# Mutating a minibinder against an antibiotic biosynthesis monooxygenase

Target, an antibiotic biosynthesis monooxygenase from Halobacteria: MIVLHAVFPINPDKLDEALDLAETMVEASNEEPGVINYRAATDVGAGNLLRFFEQYEDAAAMEAHVESDHFEEFEAALPDLLAGDPDITRFDVESVSDVEL

Starting minibinder, 92 residues: SRRAEYEAANREVDEAIREAGGDRREAARALAEVMERLLERYPRVKGYNTAEFALSMVERQLAKDSSPETIEKAFEIFLEVLRRYIRNIFLQ

This is the structural model for those sequences.
Amino acid sequence: MIVLHAVFPINPDKLDEALDLAETMVEASNEEPGVINYRAATDVGAGNLLRFFEQYEDAAAMEAHVESDHFEEFEAALPDLLAGDPDITRFDVESVSDVEL
Amino acid sequence: SRRAEYEAANREVDEAIREAGGDRREAARALAEVMERLLERYPRVKGYNTAEFALSMVERQLAKDSSPETIEKAFEIFLEVLRRYIRNIFLQ
Repeated sequence: MIVLHAVFPINPDKLDEALDLAETMVEASNEEPGVINYRAATDVGAGNLLRFFEQYEDAAAMEAHVESDHFEEFEAALPDLLAGDPDITRFDVESVSDVEL
Repeated sequence: SRRAEYEAANREVDEAIREAGGDRREAARALAEVMERLLERYPRVKGYNTAEFALSMVERQLAKDSSPETIEKAFEIFLEVLRRYIRNIFLQ
């Protein structure tokens, strides 16, 4: 399993546009084969930090995602939306379990 | 030495920008080639996924013939990421 955490600092003046594109990204990405879960959120206290949490079955699923129309639309818009550098982290995950509370 | 390689990489970046003469599309094309070589040669370095993404982003703008304003923004982000990746490779 591959997990990505992507952080996009968004220009506050562009936040509504970025969130609309993120909603499209979330909806379309969760329909992709091999996408386990795809979510977007903003930080408490830093609402212009747009974060994606992405879970893929394998590298082939992740590669198919970056070739999708919805990814290409989002990536094409990014230079006009960003206030700073993106930050992308990949986690190669061996196992997943629930936390018993 | 690591320091000499760092300085040589930065000189290549500075020369590519100077040779483009203010043409951001040409500078972006030249620096995309630099980043491609760095990613291929140094794939196990901090910031690899950010650098790969920044390369993809700038290449998309070049391919779709984006406006000069969009190219300028993409170039500025890409250049910052490229210089940081060079630091991560050689000055770690």

Helices 3 and 4 of the binder meet a site where the target's Phe8, Phe71, Leu78, Pro79, Leu82, Pro86 and Ile88 offer nonpolar surface, alongside acidic Glu72, Glu75, Asp80 and Asp85. All structures and binding outcomes here are computed, not measured. Each candidate carries binder mutations and is compared with the parent, the best design so far.

## F53E

Binder Phe53, on helix 3, packs against the target's Phe8, Phe71, Leu78, Pro86 and Ile88. With glutamate there, computed binding drops sharply. No reliable pose emerges, probably because this greasy patch cannot compensate a carboxylate for losing its water.

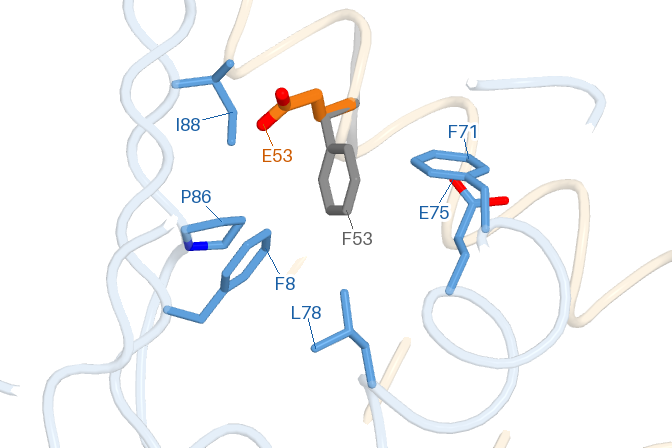
F53E laid onto the parent's pose, with the old side chain gray, the new one orange, and target residues including Phe8, Leu78 and Ile88 blue. Dashes in these pictures mark polar contacts in a single prediction; the discussion ignores those that don't recur across predictions.

## A74E

Binder Ala74, on helix 4, rests on target Pro79. The glutamate candidate is predicted to bind far worse. It docks differently, with Glu74 forming a salt bridge to target Arg90, which suggests the original arrangement cannot accommodate a long acidic side chain here.

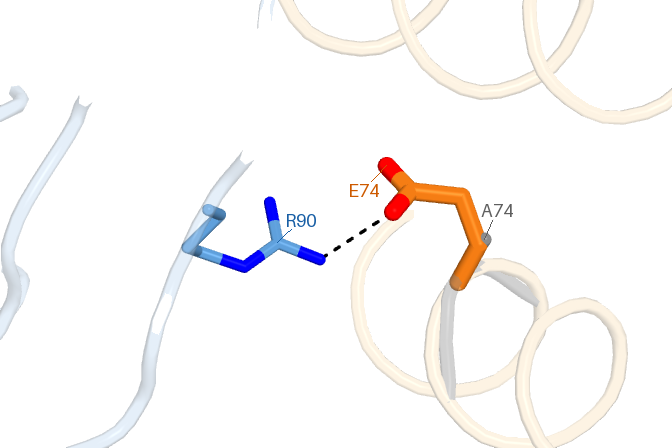
A74E near target Arg90, with the old binder laid onto the new pose.

## K64L

Binder Lys64, on helix 3, touches target Ala76. Leucine sends computed binding far down, and the complex cannot be placed with confidence. That modest contact does not explain so large an effect.

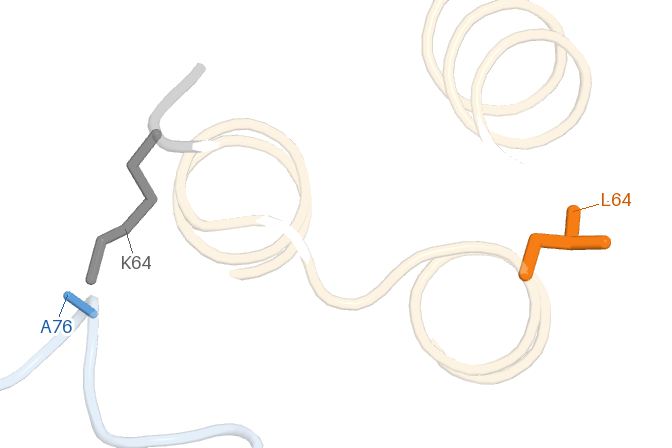
K64L laid onto the parent's pose beside target Ala76.

## R60K

Binder Arg60, on helix 3, forms salt bridges with target Glu72 and Glu75 and also packs against Ala76. Lysine leaves predicted binding about level, so the parent stays. It retains the Glu72 bridge and packs on Glu75, while the backbone of binder Met57 gains a hydrogen bond to Glu75. Either positive side chain seems to suit this acidic stretch.

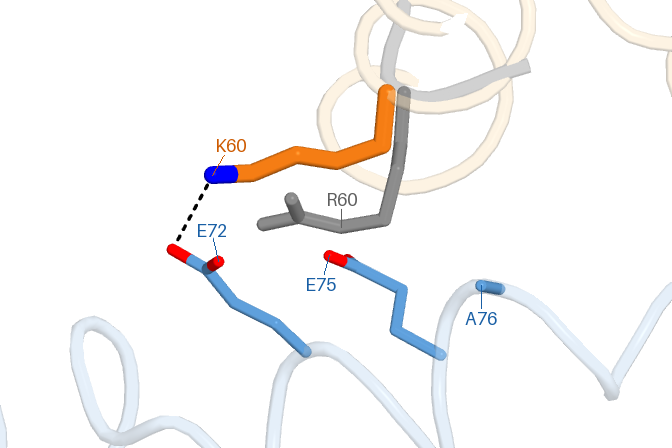
R60K with target Glu72, Glu75 and Ala76.

## M57R/R60K/A74D

This candidate combines R60K with mutations at binder Met57, which lies against target Glu75 and Pro79, and Ala74, also on Pro79. It is predicted to bind much worse and has no dependable pose. Since R60K alone is tolerated, the new charges around Pro79 are the likelier cause, though their effects cannot be separated.

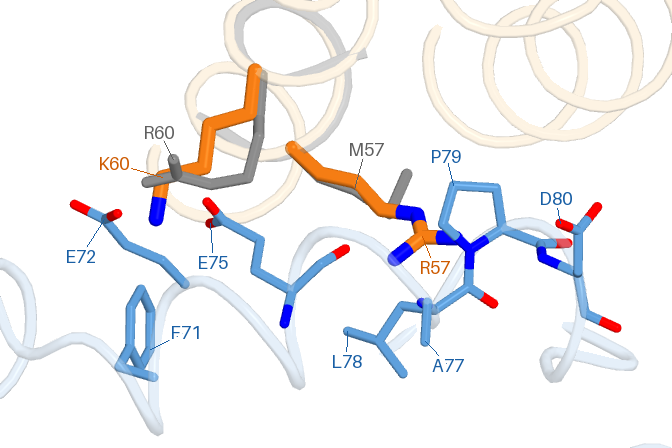
M57R and R60K laid onto the parent's pose near target Glu72, Glu75 and Pro79.

## Q61N

Binder Gln61, on helix 3, hydrogen-bonds to the backbone of target Glu75 and Ala76 and touches Pro79. Shortening it to asparagine raises computed binding, and this becomes the parent. Asn61 keeps only the Pro79 contact, while binder Met57 now reaches target Leu78. The shorter amide may let the helix settle closer, outweighing the lost hydrogen bonds.

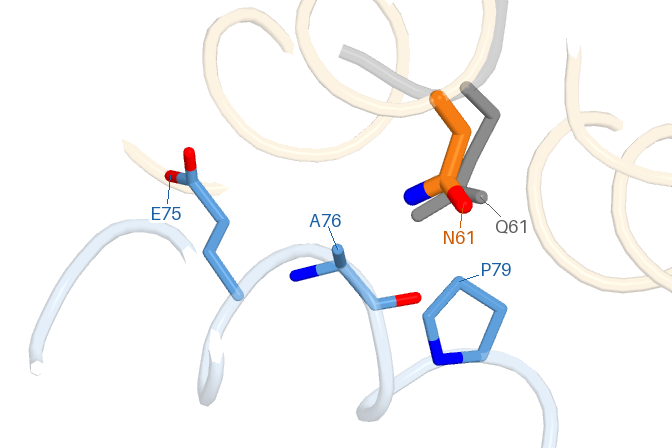
Q61N with target Glu75, Ala76 and Pro79.

## N49S/F53I/R60Y

On binder helix 3, Asn49 touches target Ile88, Phe53 fills the nonpolar patch, and Arg60 pairs with Glu72 and Glu75. The candidate is predicted to bind far worse, with no trustworthy pose. Tyrosine gives up the positive charge, and isoleucine's branching close to the backbone may fit poorly, but no mutation is isolated.

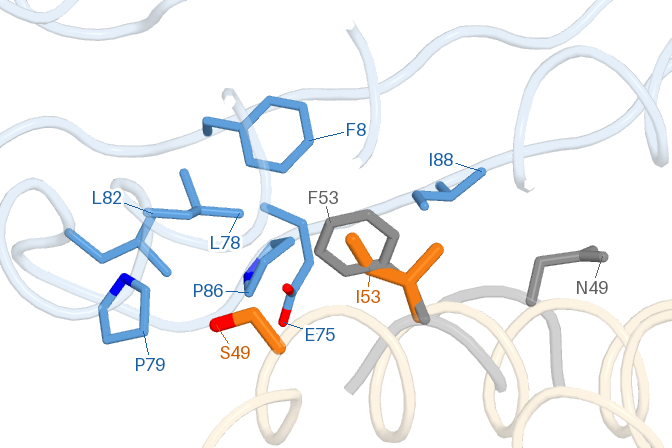
N49S and F53I near target Phe8, Leu78, Pro86 and Ile88.

## N49E/F53L/E80S

Binder Asn49 and Phe53 change along with Glu80 on helix 4, which sits close to the like charge of target Asp85. Computed binding goes up, and all three mutations join Q61N in the parent.

Glu49 packs on target Ile88 and Arg90. Leu53 keeps most of the nonpolar patch, trading Phe71 for Glu75, and Ser80 hydrogen-bonds to Asp85. Binder Thr50 gains target Pro86, while binder Asn61 leaves Pro79 and bonds to the Ala76 backbone. Relief of charge repulsion is a plausible contributor, but the credit belongs to the set.

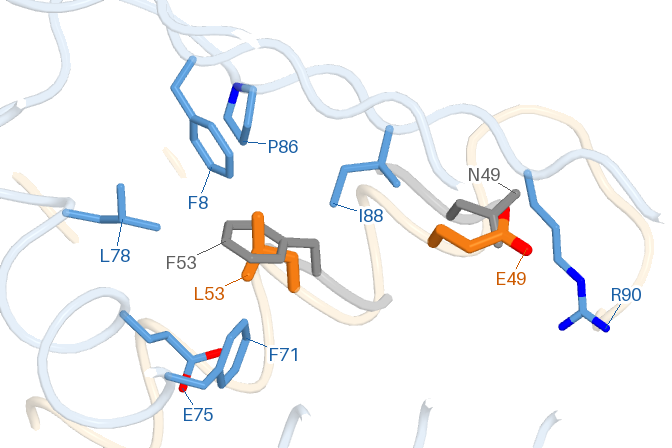
N49E and F53L with target Phe8, Leu78, Ile88 and Arg90.

## T50S/K64R/F75I

Binder Thr50 packs on target Pro86 and hydrogen-bonds to the Ile88 backbone. Binder Lys64 now only grazes target Ala76, and binder Phe75 makes no lasting target contact. Predicted binding hardly moves, and the parent stands. Ser50 loses Pro86 but keeps the hydrogen bond, Arg64 bridges to target Glu73, and Ile75 stays out of contact. A hydroxyl may be enough at position 50.

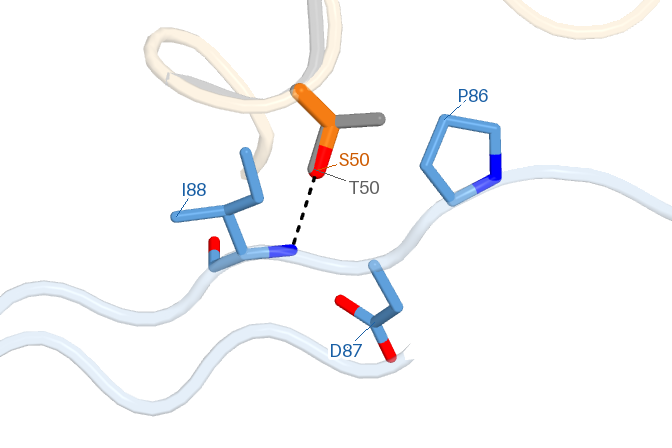
T50S with target Pro86, Asp87 and Ile88.

## K73N

Binder Lys73, on helix 4, packs on target Pro79 and forms a salt bridge with Asp80. The asparagine candidate is predicted to bind about equally and is not kept. Asn73 holds Pro79 and hydrogen-bonds to Asp80, so a neutral donor apparently serves as well as a charge.

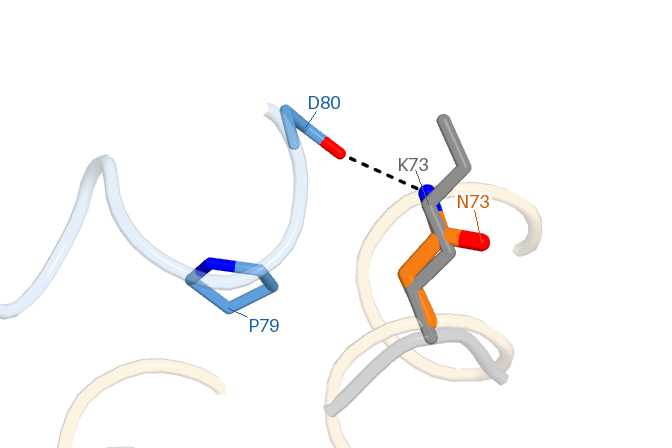
K73N with target Pro79 and Asp80.

## A30G/S56R/K73N

K73N returns with mutations at binder Ala30, away from the interface on helix 2, and Ser56, which hydrogen-bonds to target Glu75. Computed binding is essentially unchanged, leaving the parent in place. Arg56 bridges to Glu75 and reaches target Val66, and Asn73 again bonds to Asp80. However, binder Leu53 loses target Glu75 and Leu78, so gains and losses may cancel.

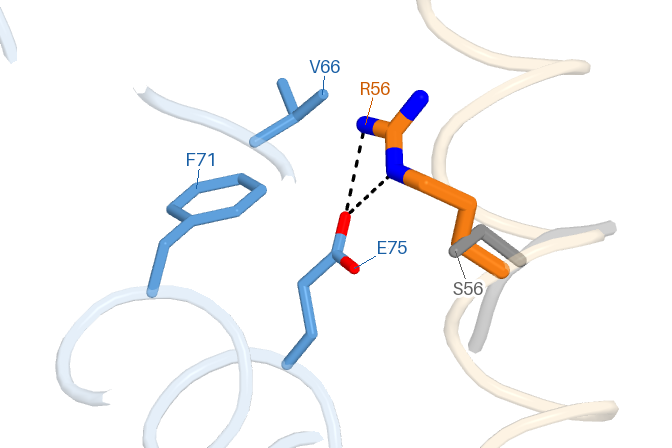
S56R with target Val66, Phe71 and Glu75.

## E49L/A74V/V81K

Binder Glu49 packs on target Ile88 and Arg90, Ala74 on Pro79, and Val81 on Asp85. Mutating them together lowers computed binding steeply. Leu49 reaches target Leu4 and Met62 but loses Arg90, Val74 stays on Pro79, and Lys81 bonds to the Pro86 backbone. Meanwhile, binder Asn61 loses its bond to target Ala76, and binder Thr70 loses Pro79 and its bond to Asp80. Extra bulk at 74 could be shifting helix 4, though the other mutations may share responsibility.

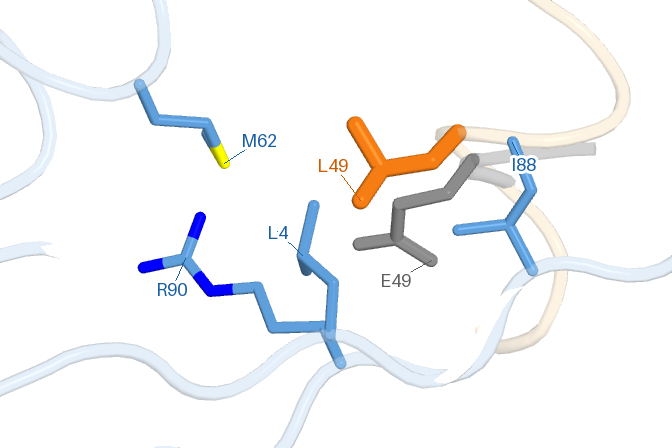
E49L with target Leu4, Met62, Ile88 and Arg90.

## K64R

Here binder Lys64, just brushing target Ala76, is mutated alone. Arginine is predicted to bind much as the parent does and is not carried forward. It packs on Ala76 and bridges to target Glu73, but an ion pair at the rim probably earns little in competition with water.

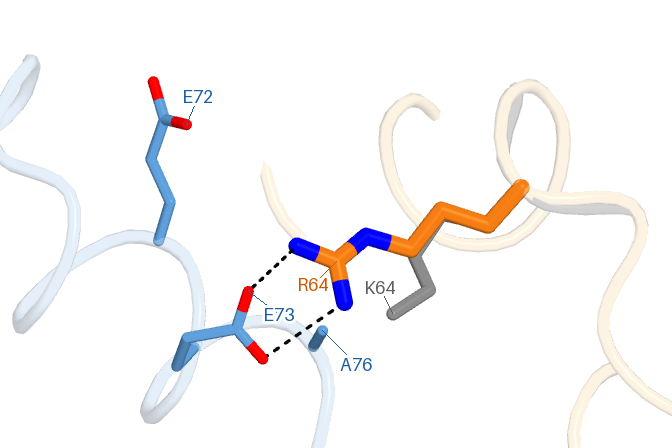
K64R with target Glu72, Glu73 and Ala76.

## I77H

Binder Ile77, on helix 4, packs against target Leu82. With histidine, the design is predicted to bind worse. His77 still touches Leu82, adds Gly84 and hydrogen-bonds to Asp85, while binder Thr50 loses target Pro86. A polar ring is probably a poorer partner for leucine, despite the added bond.

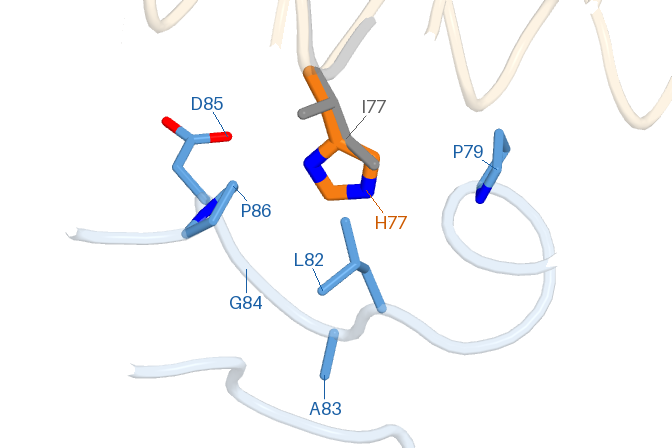
I77H with target Leu82, Gly84 and Asp85.

## T50E/L53E/R60Y

Binder Thr50 bonds to the target's Ile88 backbone, Leu53 occupies the nonpolar patch, and Arg60 pairs with Glu72 and Glu75. Computed binding falls a long way, and no credible pose is found. Glutamate at 53 is a likely culprit given F53E, although the hydroxyl at 50 and the charge at 60 disappear too.

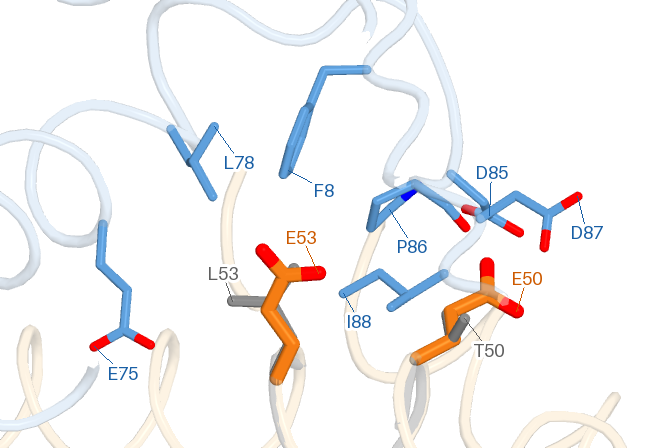
T50E and L53E laid onto the parent's pose near target Phe8, Pro86 and Ile88.

## S56R

Binder Ser56, the hydrogen-bond partner of target Glu75, now changes alone. Predicted binding holds steady, and the parent is retained. Arg56 again bridges to Glu75 and touches target Val66, whose backbone bonds to binder Arg60. Binder Leu53 again loses target Glu75 and Leu78, suggesting that the salt bridge comes at the expense of packing.

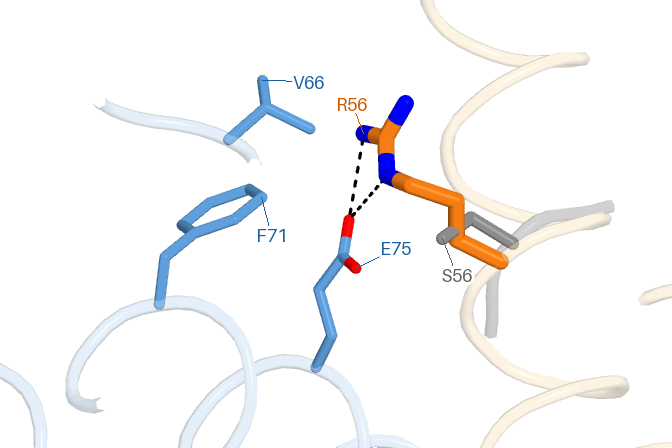
S56R alongside target Val66, Phe71 and Glu75.

## The final design

The best design is N49E/F53L/Q61N/E80S. It is predicted to bind better than the start, with a confidently modelled interface.

Final sequence: SRRAEYEAANREVDEAIREAGGDRREAARALAEVMERLLERYPRVKGYETAELALSMVERNLAKDSSPETIEKAFEIFLSVLRRYIRNIFLQ

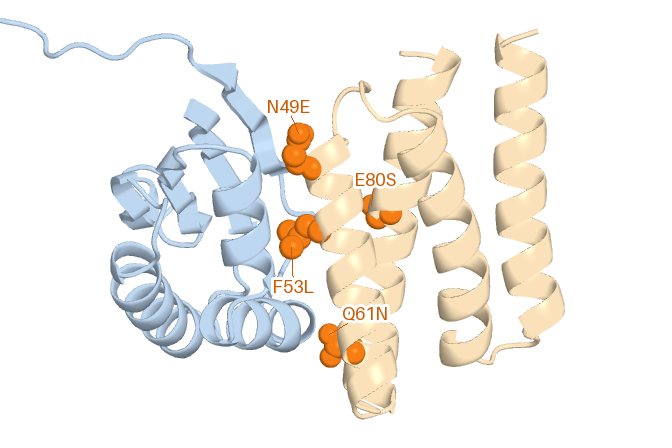
The final complex, with the target pale blue, the binder pale orange, and side chains that differ from the start as orange spheres.

## What this target wants from a binder

The predictions favor a nonpolar core: leucine or phenylalanine at binder position 53 against target Phe8, Leu78, Pro86 and Ile88, with Met57 and small Ala74 on target Pro79, and Ile77 on target Leu82.

Around it, they favor a hydroxyl at binder position 50 for the target's Ile88 backbone, a short amide at 61, a positive charge at 60 for target Glu72, and a hydrogen-bond donor at 73 for target Asp80. Binder Thr70 also bonds to Asp80, and binder Arg84 pairs with target Asp85, though neither is varied. Binder Glu49 and Ser80 are supported only as a set with Leu53.

The predictions argue against acids at binder positions 53 and 74, leucine at 64 and histidine at 77. Extra salt bridges from 56 or 64 bring no computed gain, so preserving the core's packing looks more valuable than adding charge pairs around it.